# Antibody Fv variants against a Lacticaseibacillus PTS subunit IIA

The target is the PTS sugar transporter subunit IIA from Lacticaseibacillus.

Target sequence: MEIRPDQIKLDFDVESYRDALGQLCADFRKQGLVDAEYYEEILSREKRYPTGFKFPSVGVAIPHTDYNPYKRRGIMVARLKAPVLVRRIDVPSEEIPVSFILLTLPDGGHAQLDFLMNMISVFKNESKVKVLETTKNTELMADILNGR

Starting Fv, numbered sequentially along each chain: VH: EVQLQESGPSLVKPSQTLSLTCSVTGDSISSDDLSWIRKFPGNKLEYMGYIWDKEHTNYHPSLKSRISITRDTSKNQHYLQLSSVTTEDTATYYCANDGDVYWGEGTLVTVSA VL: DIVLTQSPATLSVTPGDSVSLSCRASQSVSFLLHWYQQKSHESPRLLIKYILFLMSGIPSRFSGSGSGTDFTLSINSVETEDFGMYFCQQASYHYPTFGGGTKLEIK

Co-folded model of the target and the binder:
């Protein structure tokens, strides 16, 4: 699964994690990738199975659901203008500041797990994160996120 | 630290309604998500259902006609009601929250005449 | 309903042995597969989320793997505190279900 520069949002301005999810899900719906129920499914999943990953220098949320009504592929990477609080995946009683949201429409199977493992590898690398946090070059960001 | 405690009767007669309360305490930032799971004699687990807000529930298909999960956010309490119980509903009942990460101690409910 | 079949039903081992517990799904569950431990007189404890992510505080001797419909929980060098029941759970948006469990016991 490859991330393209047009799937990256810079300086994404949101008031909360819920606001961020609402805007991203609305964008998928505007693209015709999902129906009106997708937002509720993402909210439901995040309430039950929060996805805040705490990396050495950054917090990342990876909201997901296996609900894919039109069986489409989709990726959005949002770098937030200001961090939002997200519950931590391994200690869900804690919140962490998150600066990146990675939203995908999974097609099922190994591609989704491979994507998640690649993202974890990228965000564990503090040098790559430093570039991802500051650059305005979305082609460079896509190369880094794709493992190049 | 998040703590959950089930409470309610330990003995219920057949055909009655089983009512249990789950109290959530500690430094939890989420009180919206709660599930009920039961363990039958013989160590089989059954996911009974969950609620993530007062309008959104998902119930085990075989229980839909007789189960209700509700909450009172002002008390940090959730409630399980299971109507028309039979001896096959004898089990240890657990509540859990945050995607089943934090669990109560469980309460044994026996359904017997 | 997605049925999860765990095997073996009982696994008898000596502390220090390395073991693998199997969970097979009746249809693909993507990566929404979790593992729980339940010791005698205790509540279930979430060990692993999403096939392979260890929860905070879980010893590194536990690991998970799998793809498609076949999933494995591995314990490297079993310790006496590891004996008990192990359950897999699928968490698809349809409805969560548990496997029948594997009892890990001392030989």
């Amino acid at each position: 699964m490859e991330i393209r520069p047009d799937q990256i949002k810079l300086d994404f301005d949101v008031e909360s994690y819920r606001d961020a999810l609402g805007q991203l899900c609305a964008d998928f719906r505007k693209q015709g990738l999902v129906d009106a129920e997708y937002y509720e499914e993402i909210l439901s999943r995040e309430k039950r199975y929060p996805t805040g990953f705490k990396f050495p220098s950054v917090g990342v949320a990876i909201p997901h659901t296996d609900y894919n009504p039109y069986k489409r592929r989709g990726i959005m990477v949002a770098r937030l203008k200001a961090p939002v609080l997200v519950r931590r995946i391994d200690v869900p009683s804690e919140e962490i500041p998150v600066s990146f949201i990675l939203l995908t429409l999974p097609d099922g199977g190994h591609a989704q797990l491979d994507f998640l493992m690649n993202m974890i590898s990228v965000f564990k690398n503090e040098s790559k994160v430093k570039v991802l946090e500051t650059t305005k070059n979305t082609e460079l960001m896509a190369d880094i996120l794709n493992g190049r | 630290e998040v703590q959950l405690q089930e409470s309610g009767p330990s003995l219920v007669k057949p055909s009655q309604t089983l009512s249990l309360t789950c109290s959530v305490t500690g430094d939890s930032i989420s009180s919206d998500d709660l599930s009920w799971i039961r363990k039958f004699p013989g160590n089989k687990l059954e996911y009974m259902g969950y609620i993530w807000d007062k309008e959104h529930t998902n119930y085990h298909p075989s229980l839909k006609s007789r189960i209700s999960i509700t909450r009172d956010t002002s008390k940090n309490q959730h409630y399980l009601q299971l109507s028309s119980v039979t001896t096959e509903d004898t089990a240890t009942y657990y509540c859990a929250n945050d995607g089943d990460v934090y669990w109560g101690e469980g309460t044994l409910v026996t359904v017997s005449a | 309903d997605i049925v999860l079949t765990q095997s073996p039903a009982t696994l008898s081992v000596t502390p220090g042995d390395s073991v693998s517990l199997s969970c097979r799904a009746s249809q693909s569950v993507s990566f929404l597969l979790h593992w729980y431990q339940q010791k005698s007189h205790e509540s279930p404890r979430l060990l692993i989320k999403y096939i392979l992510f260890l929860m905070s505080g879980i010893p590194s001797r536990f690991s998970g793997s799998g793809s498609g419909t076949d999933f494995t929980l591995s314990i490297n060098s079993v310790e006496t505190e590891d004996f008990g029941m192990y359950f897999c759970q699928q968490a698809s948006y349809h409805y969560p279900t548990f496997g029948g469990g594997t009892k890990l016991e001392i030989k």

All structures and binding outcomes here are computed predictions, and none has been tested by experiment.

## VH CDR1 and CDR2, and VL CDR3

Together, VH S35D and VH Y50N leave the predicted hold on the target far looser than that of the starting design, which serves as the first reference. In the reference, VH Y50 in CDR2 rests against target R48, and VH S35 in CDR1 only grazes it. The mutant has no reliable pose, so its contacts cannot be read. An added acid might seem to suit an arginine, but R48 already pairs with VH D33 and D100, and more negative charge may be hard to accommodate. The effects of the two replacements cannot be separated.

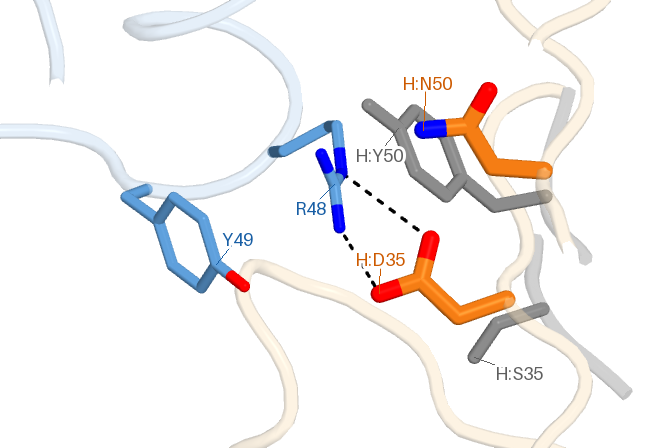
VH Y50N and S35D are shown near target R48 and Y49, with old side chains in gray, new ones in orange and target residues in blue. In every panel, a dashed line is a polar contact in that particular model; some don't hold up in repeat predictions, and the text doesn't count them.

When VH D32N and VL A91Y enter the binder, predicted affinity falls. VH D32 lies at the edge of target K47, whereas the asparagine makes no consistent contact. At VL 91, tyrosine keeps the backbone hydrogen bond to target R45 and the contact with target Y49, and also leans on R45. Elsewhere, VH W52 trades its packing against target S44 and K47 for a hydrogen bond to S44, and VL L32 leaves target D66. The large ring may shift the fit, although the lost VH charge could also contribute.

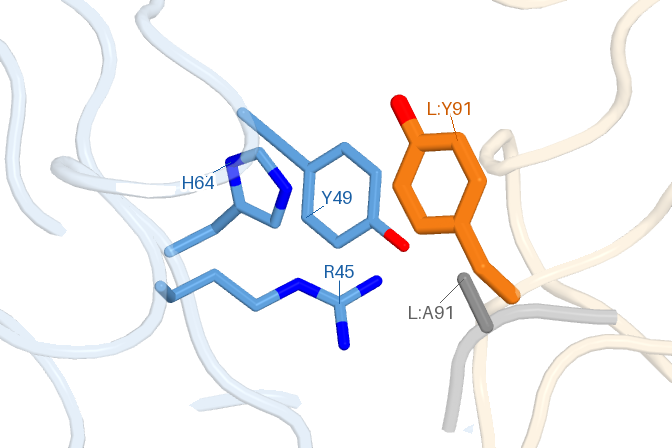
VL A91Y is shown with target R45, Y49 and H64.

The computed verdict on VL S56H with VL Y93N is greatly reduced binding. In the reference, VL S56 in CDR2 touches target D90, while VL Y93 in CDR3 lies against target D66 and Y67 and forms a backbone hydrogen bond to D66. No dependable pose emerges for the mutant. Asparagine offers much less surface than an aromatic ring, which is a plausible cause, but neither replacement is tested alone.

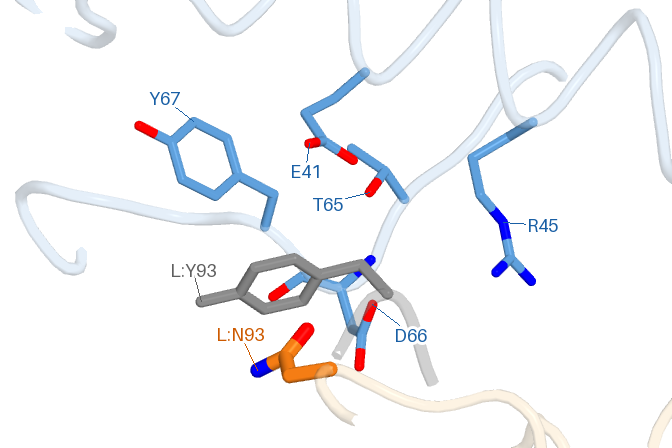
VL Y93N is overlaid on the earlier design's pose, beside target E41, R45, T65, D66 and Y67.

VL H94K makes the modelled grip much weaker than that of the reference. Neither histidine nor lysine contacts the target consistently, so direct contacts do not explain the result. The neighboring VL Y93, however, loses its hydrogen bond and packing with target D66, and VH Y102 separates from target P92. VL H94 may support the shape of CDR3, in which case a flexible, charged side chain could disturb the interface from a distance.

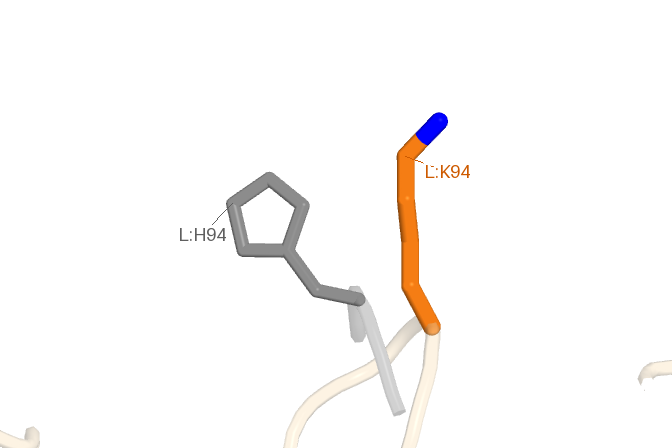
VL H94K is shown with the old binder overlaid on the new pose and no target residue near enough to draw.

## The VH face at target R48 and R87

With VH Y50A in the binder, predicted affinity holds about level. Alanine scarcely reaches target R48, where the tyrosine ring had rested, and the salt bridge from VH D100 to R48 disappears. VH D53 gains a salt bridge to target K47, and VH W52 gains a hydrogen bond to target S44. These may offset the losses, so the ring appears dispensable. The starting design remains the reference.

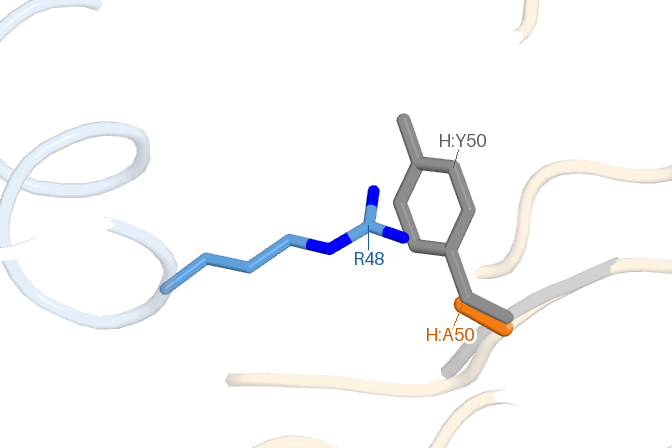
VH Y50A is shown beside target R48, with the old binder overlaid on the new pose.

For VH D33I, the prediction is sharply reduced binding. The CDR1 aspartate both lies against target R48 and forms a salt bridge with it, and the isoleucine mutant yields no trustworthy pose. A branched hydrocarbon cannot balance the arginine's charge or accept its hydrogen bonds. This single replacement suggests that the pairing of VH D33 with R48 anchors the interface.

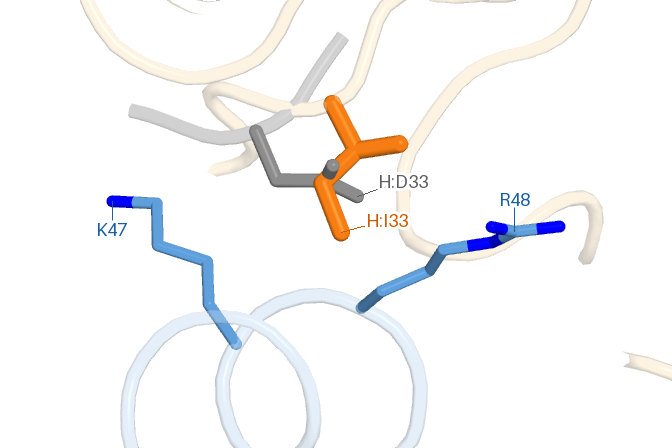
VH D33I is shown with target K47 and R48.

VH I29Q and VH D98L together tighten the predicted hold relative to the reference. VH I29 in CDR1 contacts target R87, S93 and E95, whereas glutamine only brushes R87 and E95. In CDR3, leucine gives up the salt bridge from VH D98 to R87 and instead nestles against R87 and target P92. VH D27 now forms a salt bridge with R87, and VH S35 hydrogen-bonds to target R48.

Leucine probably suits the proline ring and the aliphatic stem of the arginine, while another acid takes over the charge. Neither replacement can be credited alone. Both are carried forward in the new reference.

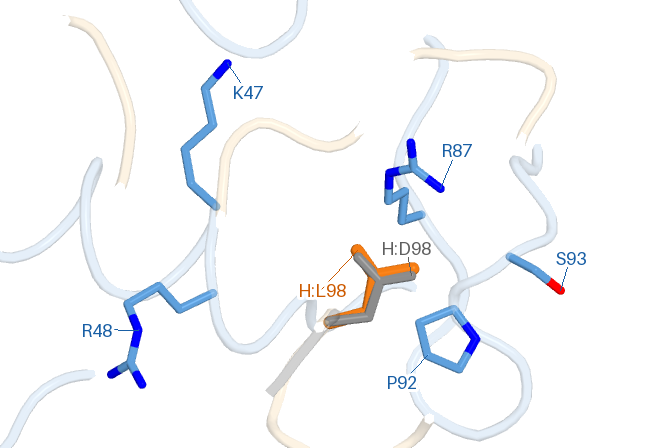
VH D98L is shown with target K47, R48, R87, P92 and S93.

When VH Y50E is introduced, expected affinity drops steeply. The tyrosine lies against target R48 in the reference, and the mutant cannot be placed on the target with confidence. Because alanine is tolerated here in the starting design, loss of the ring is an unlikely explanation by itself. Glutamate may instead bury a charge or repel nearby VH D33. The earlier S35D and Y50N mutant also adds an acid beside R48, which is consistent with this reading.

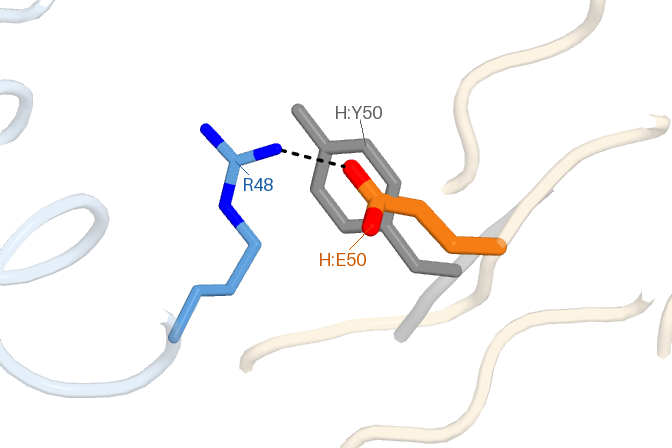
VH Y50E is shown beside target R48.

## The VL face and the target helices

The modelled verdict on VL F31I with VL F53I is improved binding. In CDR1, isoleucine keeps the contacts that VL F31 makes with target H64, Q112 and L113. In CDR2, VL F53 lies against target L116 and I120, whereas its replacement meets target F53. VL I51 gains contact with L113, and VL S28 and S30 reach target G108, although VL Y50 loses its hydrogen bond to H64.

The smaller hydrophobic side chains may let VL settle more closely against the helix bearing L113. Their separate contributions are unknown, and both join the reference.

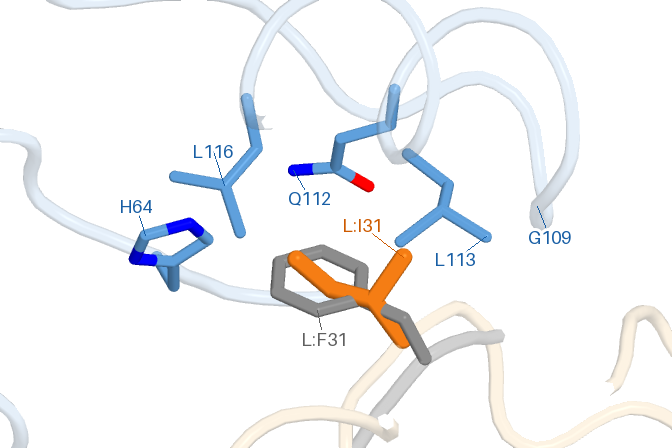
VL F31I is shown with target H64, G109, Q112, L113 and L116.

VL A91V gives a firmer predicted hold than the reference and is carried forward. Like alanine, valine forms a backbone hydrogen bond to target R45 and sits against target Y49. VL H34 now also contacts Y49, while the contacts with target G108 and the hydrogen bond from VH S35 to target R48 are lost. The added methyl groups plausibly fill space beside the Y49 ring. Taken with the earlier mutant containing A91Y, this suggests room for a modest increase in size, though perhaps not for an aromatic ring.

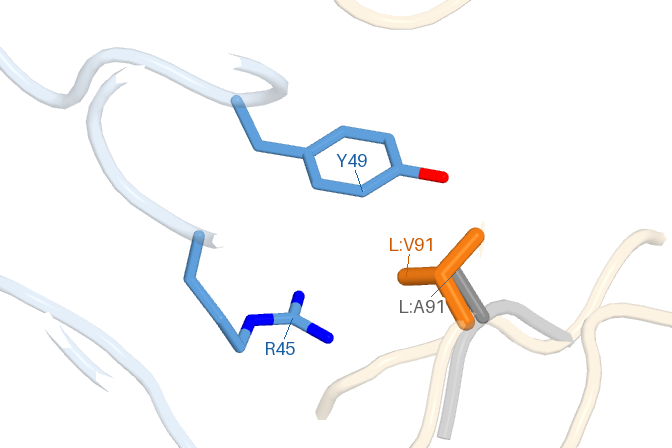
VL A91V is shown with target R45 and Y49.

With VL Y93H and VL P96N added, computed affinity stays about the same. Histidine preserves the tyrosine's contacts with target E41 and Y67 and its backbone hydrogen bond to target D66, and adds packing and a further hydrogen bond to D66. VL P96 only skims target R48 and Y49, whereas asparagine hydrogen-bonds to Y49. The new polar contacts may merely repay the cost of displacing water or of losing proline's rigidity. Neither replacement is kept.

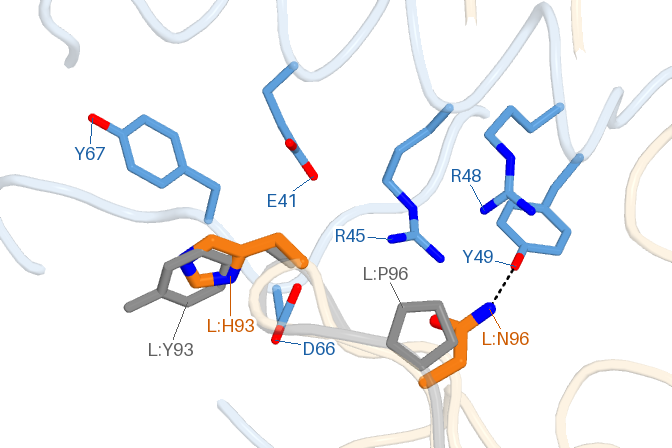
VL Y93H and P96N are shown with target E41, R45, R48, Y49, D66 and Y67.

## The target 87–95 segment and VH CDR3

The prediction for VH Q29E with VL S56Y is essentially unchanged binding. VH Q29 touches target E95 in the current reference. Glutamate gains a salt bridge to target R87 but brings its negative charge close to E95, so attraction and repulsion may cancel. At VL 56, tyrosine extends the serine's contact with target D90 to V91. The pair brings no net benefit, and the reference stands.

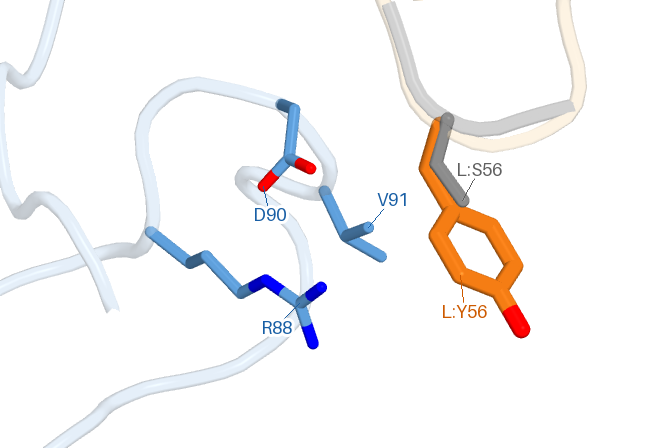
VL S56Y is shown with target R88, D90 and V91.

VH D100F loosens the predicted hold compared with the reference. The aspartate is by now only marginally in contact with target R48 and Y49, and phenylalanine merely grazes Y49. The larger changes lie elsewhere: VH D33 loses its packing and salt bridge with R48, and VH D27 loses its salt bridge with target R87. The aspartate may help position R48 or shape CDR3, a role that a bulky neutral ring would fill poorly. The replacement is not kept.

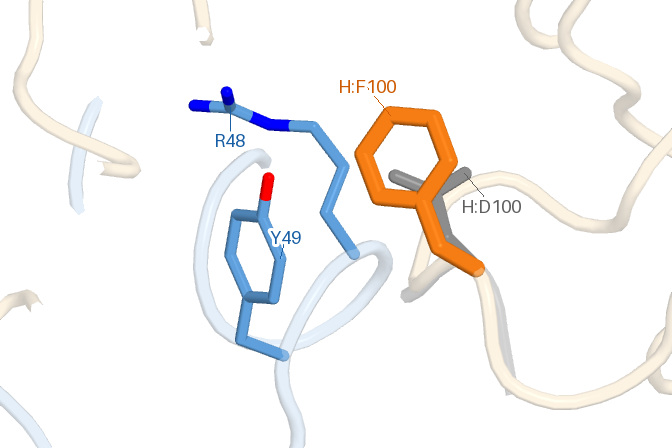
VH D100F is shown with target R48 and Y49.

When VH G99Y is placed in CDR3, modelled affinity declines. Glycine forms a backbone-to-backbone hydrogen bond with target R48. Tyrosine loses that bond while contacting target K47, R48, P50, R87 and P92 and hydrogen-bonding to R87. Again VH D33 parts from R48, and the salt bridge from VH D27 to R87 breaks. The ring probably wedges into a site that depends on close backbone approach, so broader contact comes at the expense of more useful pairings. Glycine is retained.

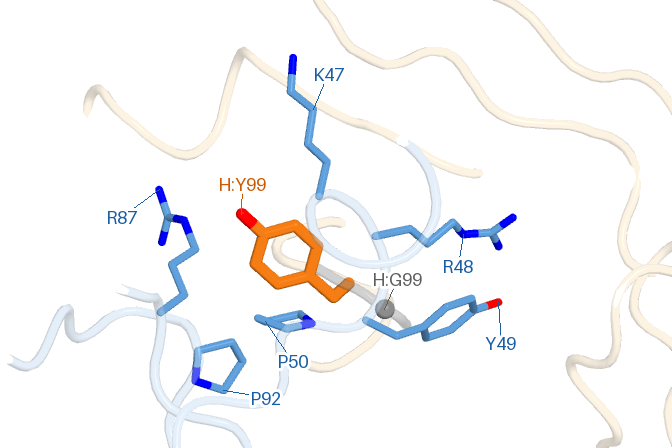
VH G99Y is shown with target K47, R48, Y49, P50, R87 and P92.

## The assembled interface

The best design carries VH I29Q and D98L with VL F31I, F53I and A91V. It is predicted to bind far better than the starting design, and its interface is modelled with confidence.

Final sequence: VH: EVQLQESGPSLVKPSQTLSLTCSVTGDSQSSDDLSWIRKFPGNKLEYMGYIWDKEHTNYHPSLKSRISITRDTSKNQHYLQLSSVTTEDTATYYCANLGDVYWGEGTLVTVSA VL: DIVLTQSPATLSVTPGDSVSLSCRASQSVSILLHWYQQKSHESPRLLIKYILILMSGIPSRFSGSGSGTDFTLSINSVETEDFGMYFCQQVSYHYPTFGGGTKLEIK

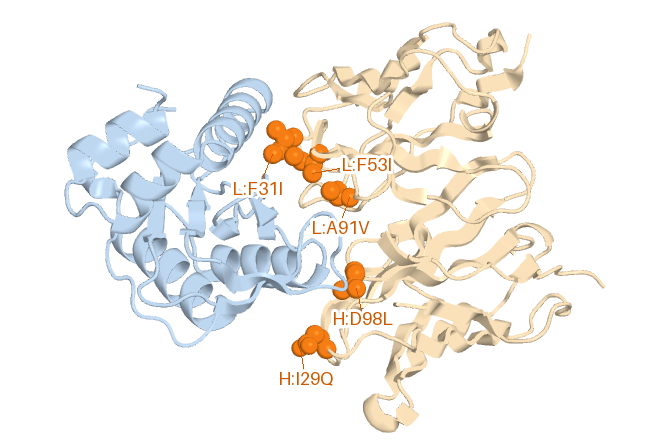
The final complex is shown with the target in pale blue, the binder in pale orange and side chains that differ from the start as orange spheres.

The predictions favor a binder organized around target R48, with an acid at VH 33 for the salt bridge, glycine at VH 99 for backbone hydrogen bonding, and aspartate retained at VH 100. VH Y47 hydrogen-bonds to R48 and VH W52 covers the adjoining helix, although neither is varied here. At target R87 and P92, the favored arrangement combines leucine at VH 98 and glutamine at VH 29 with charge pairing from VH D27.

On VL, the predictions favor compact hydrophobic side chains: valine at 91 against target Y49, and isoleucines at 31 and 53, tested as a pair, against the target's L113 region and F53. A ring at VL 93, tyrosine or histidine, appears to suit target D66 and Y67, with histidine kept at VL 94. They disfavor extra acid around VH 50, lysine at VL 94, bulky aromatics at VH 99 and 100, and added contacts that displace the salt bridges to target R48 and R87.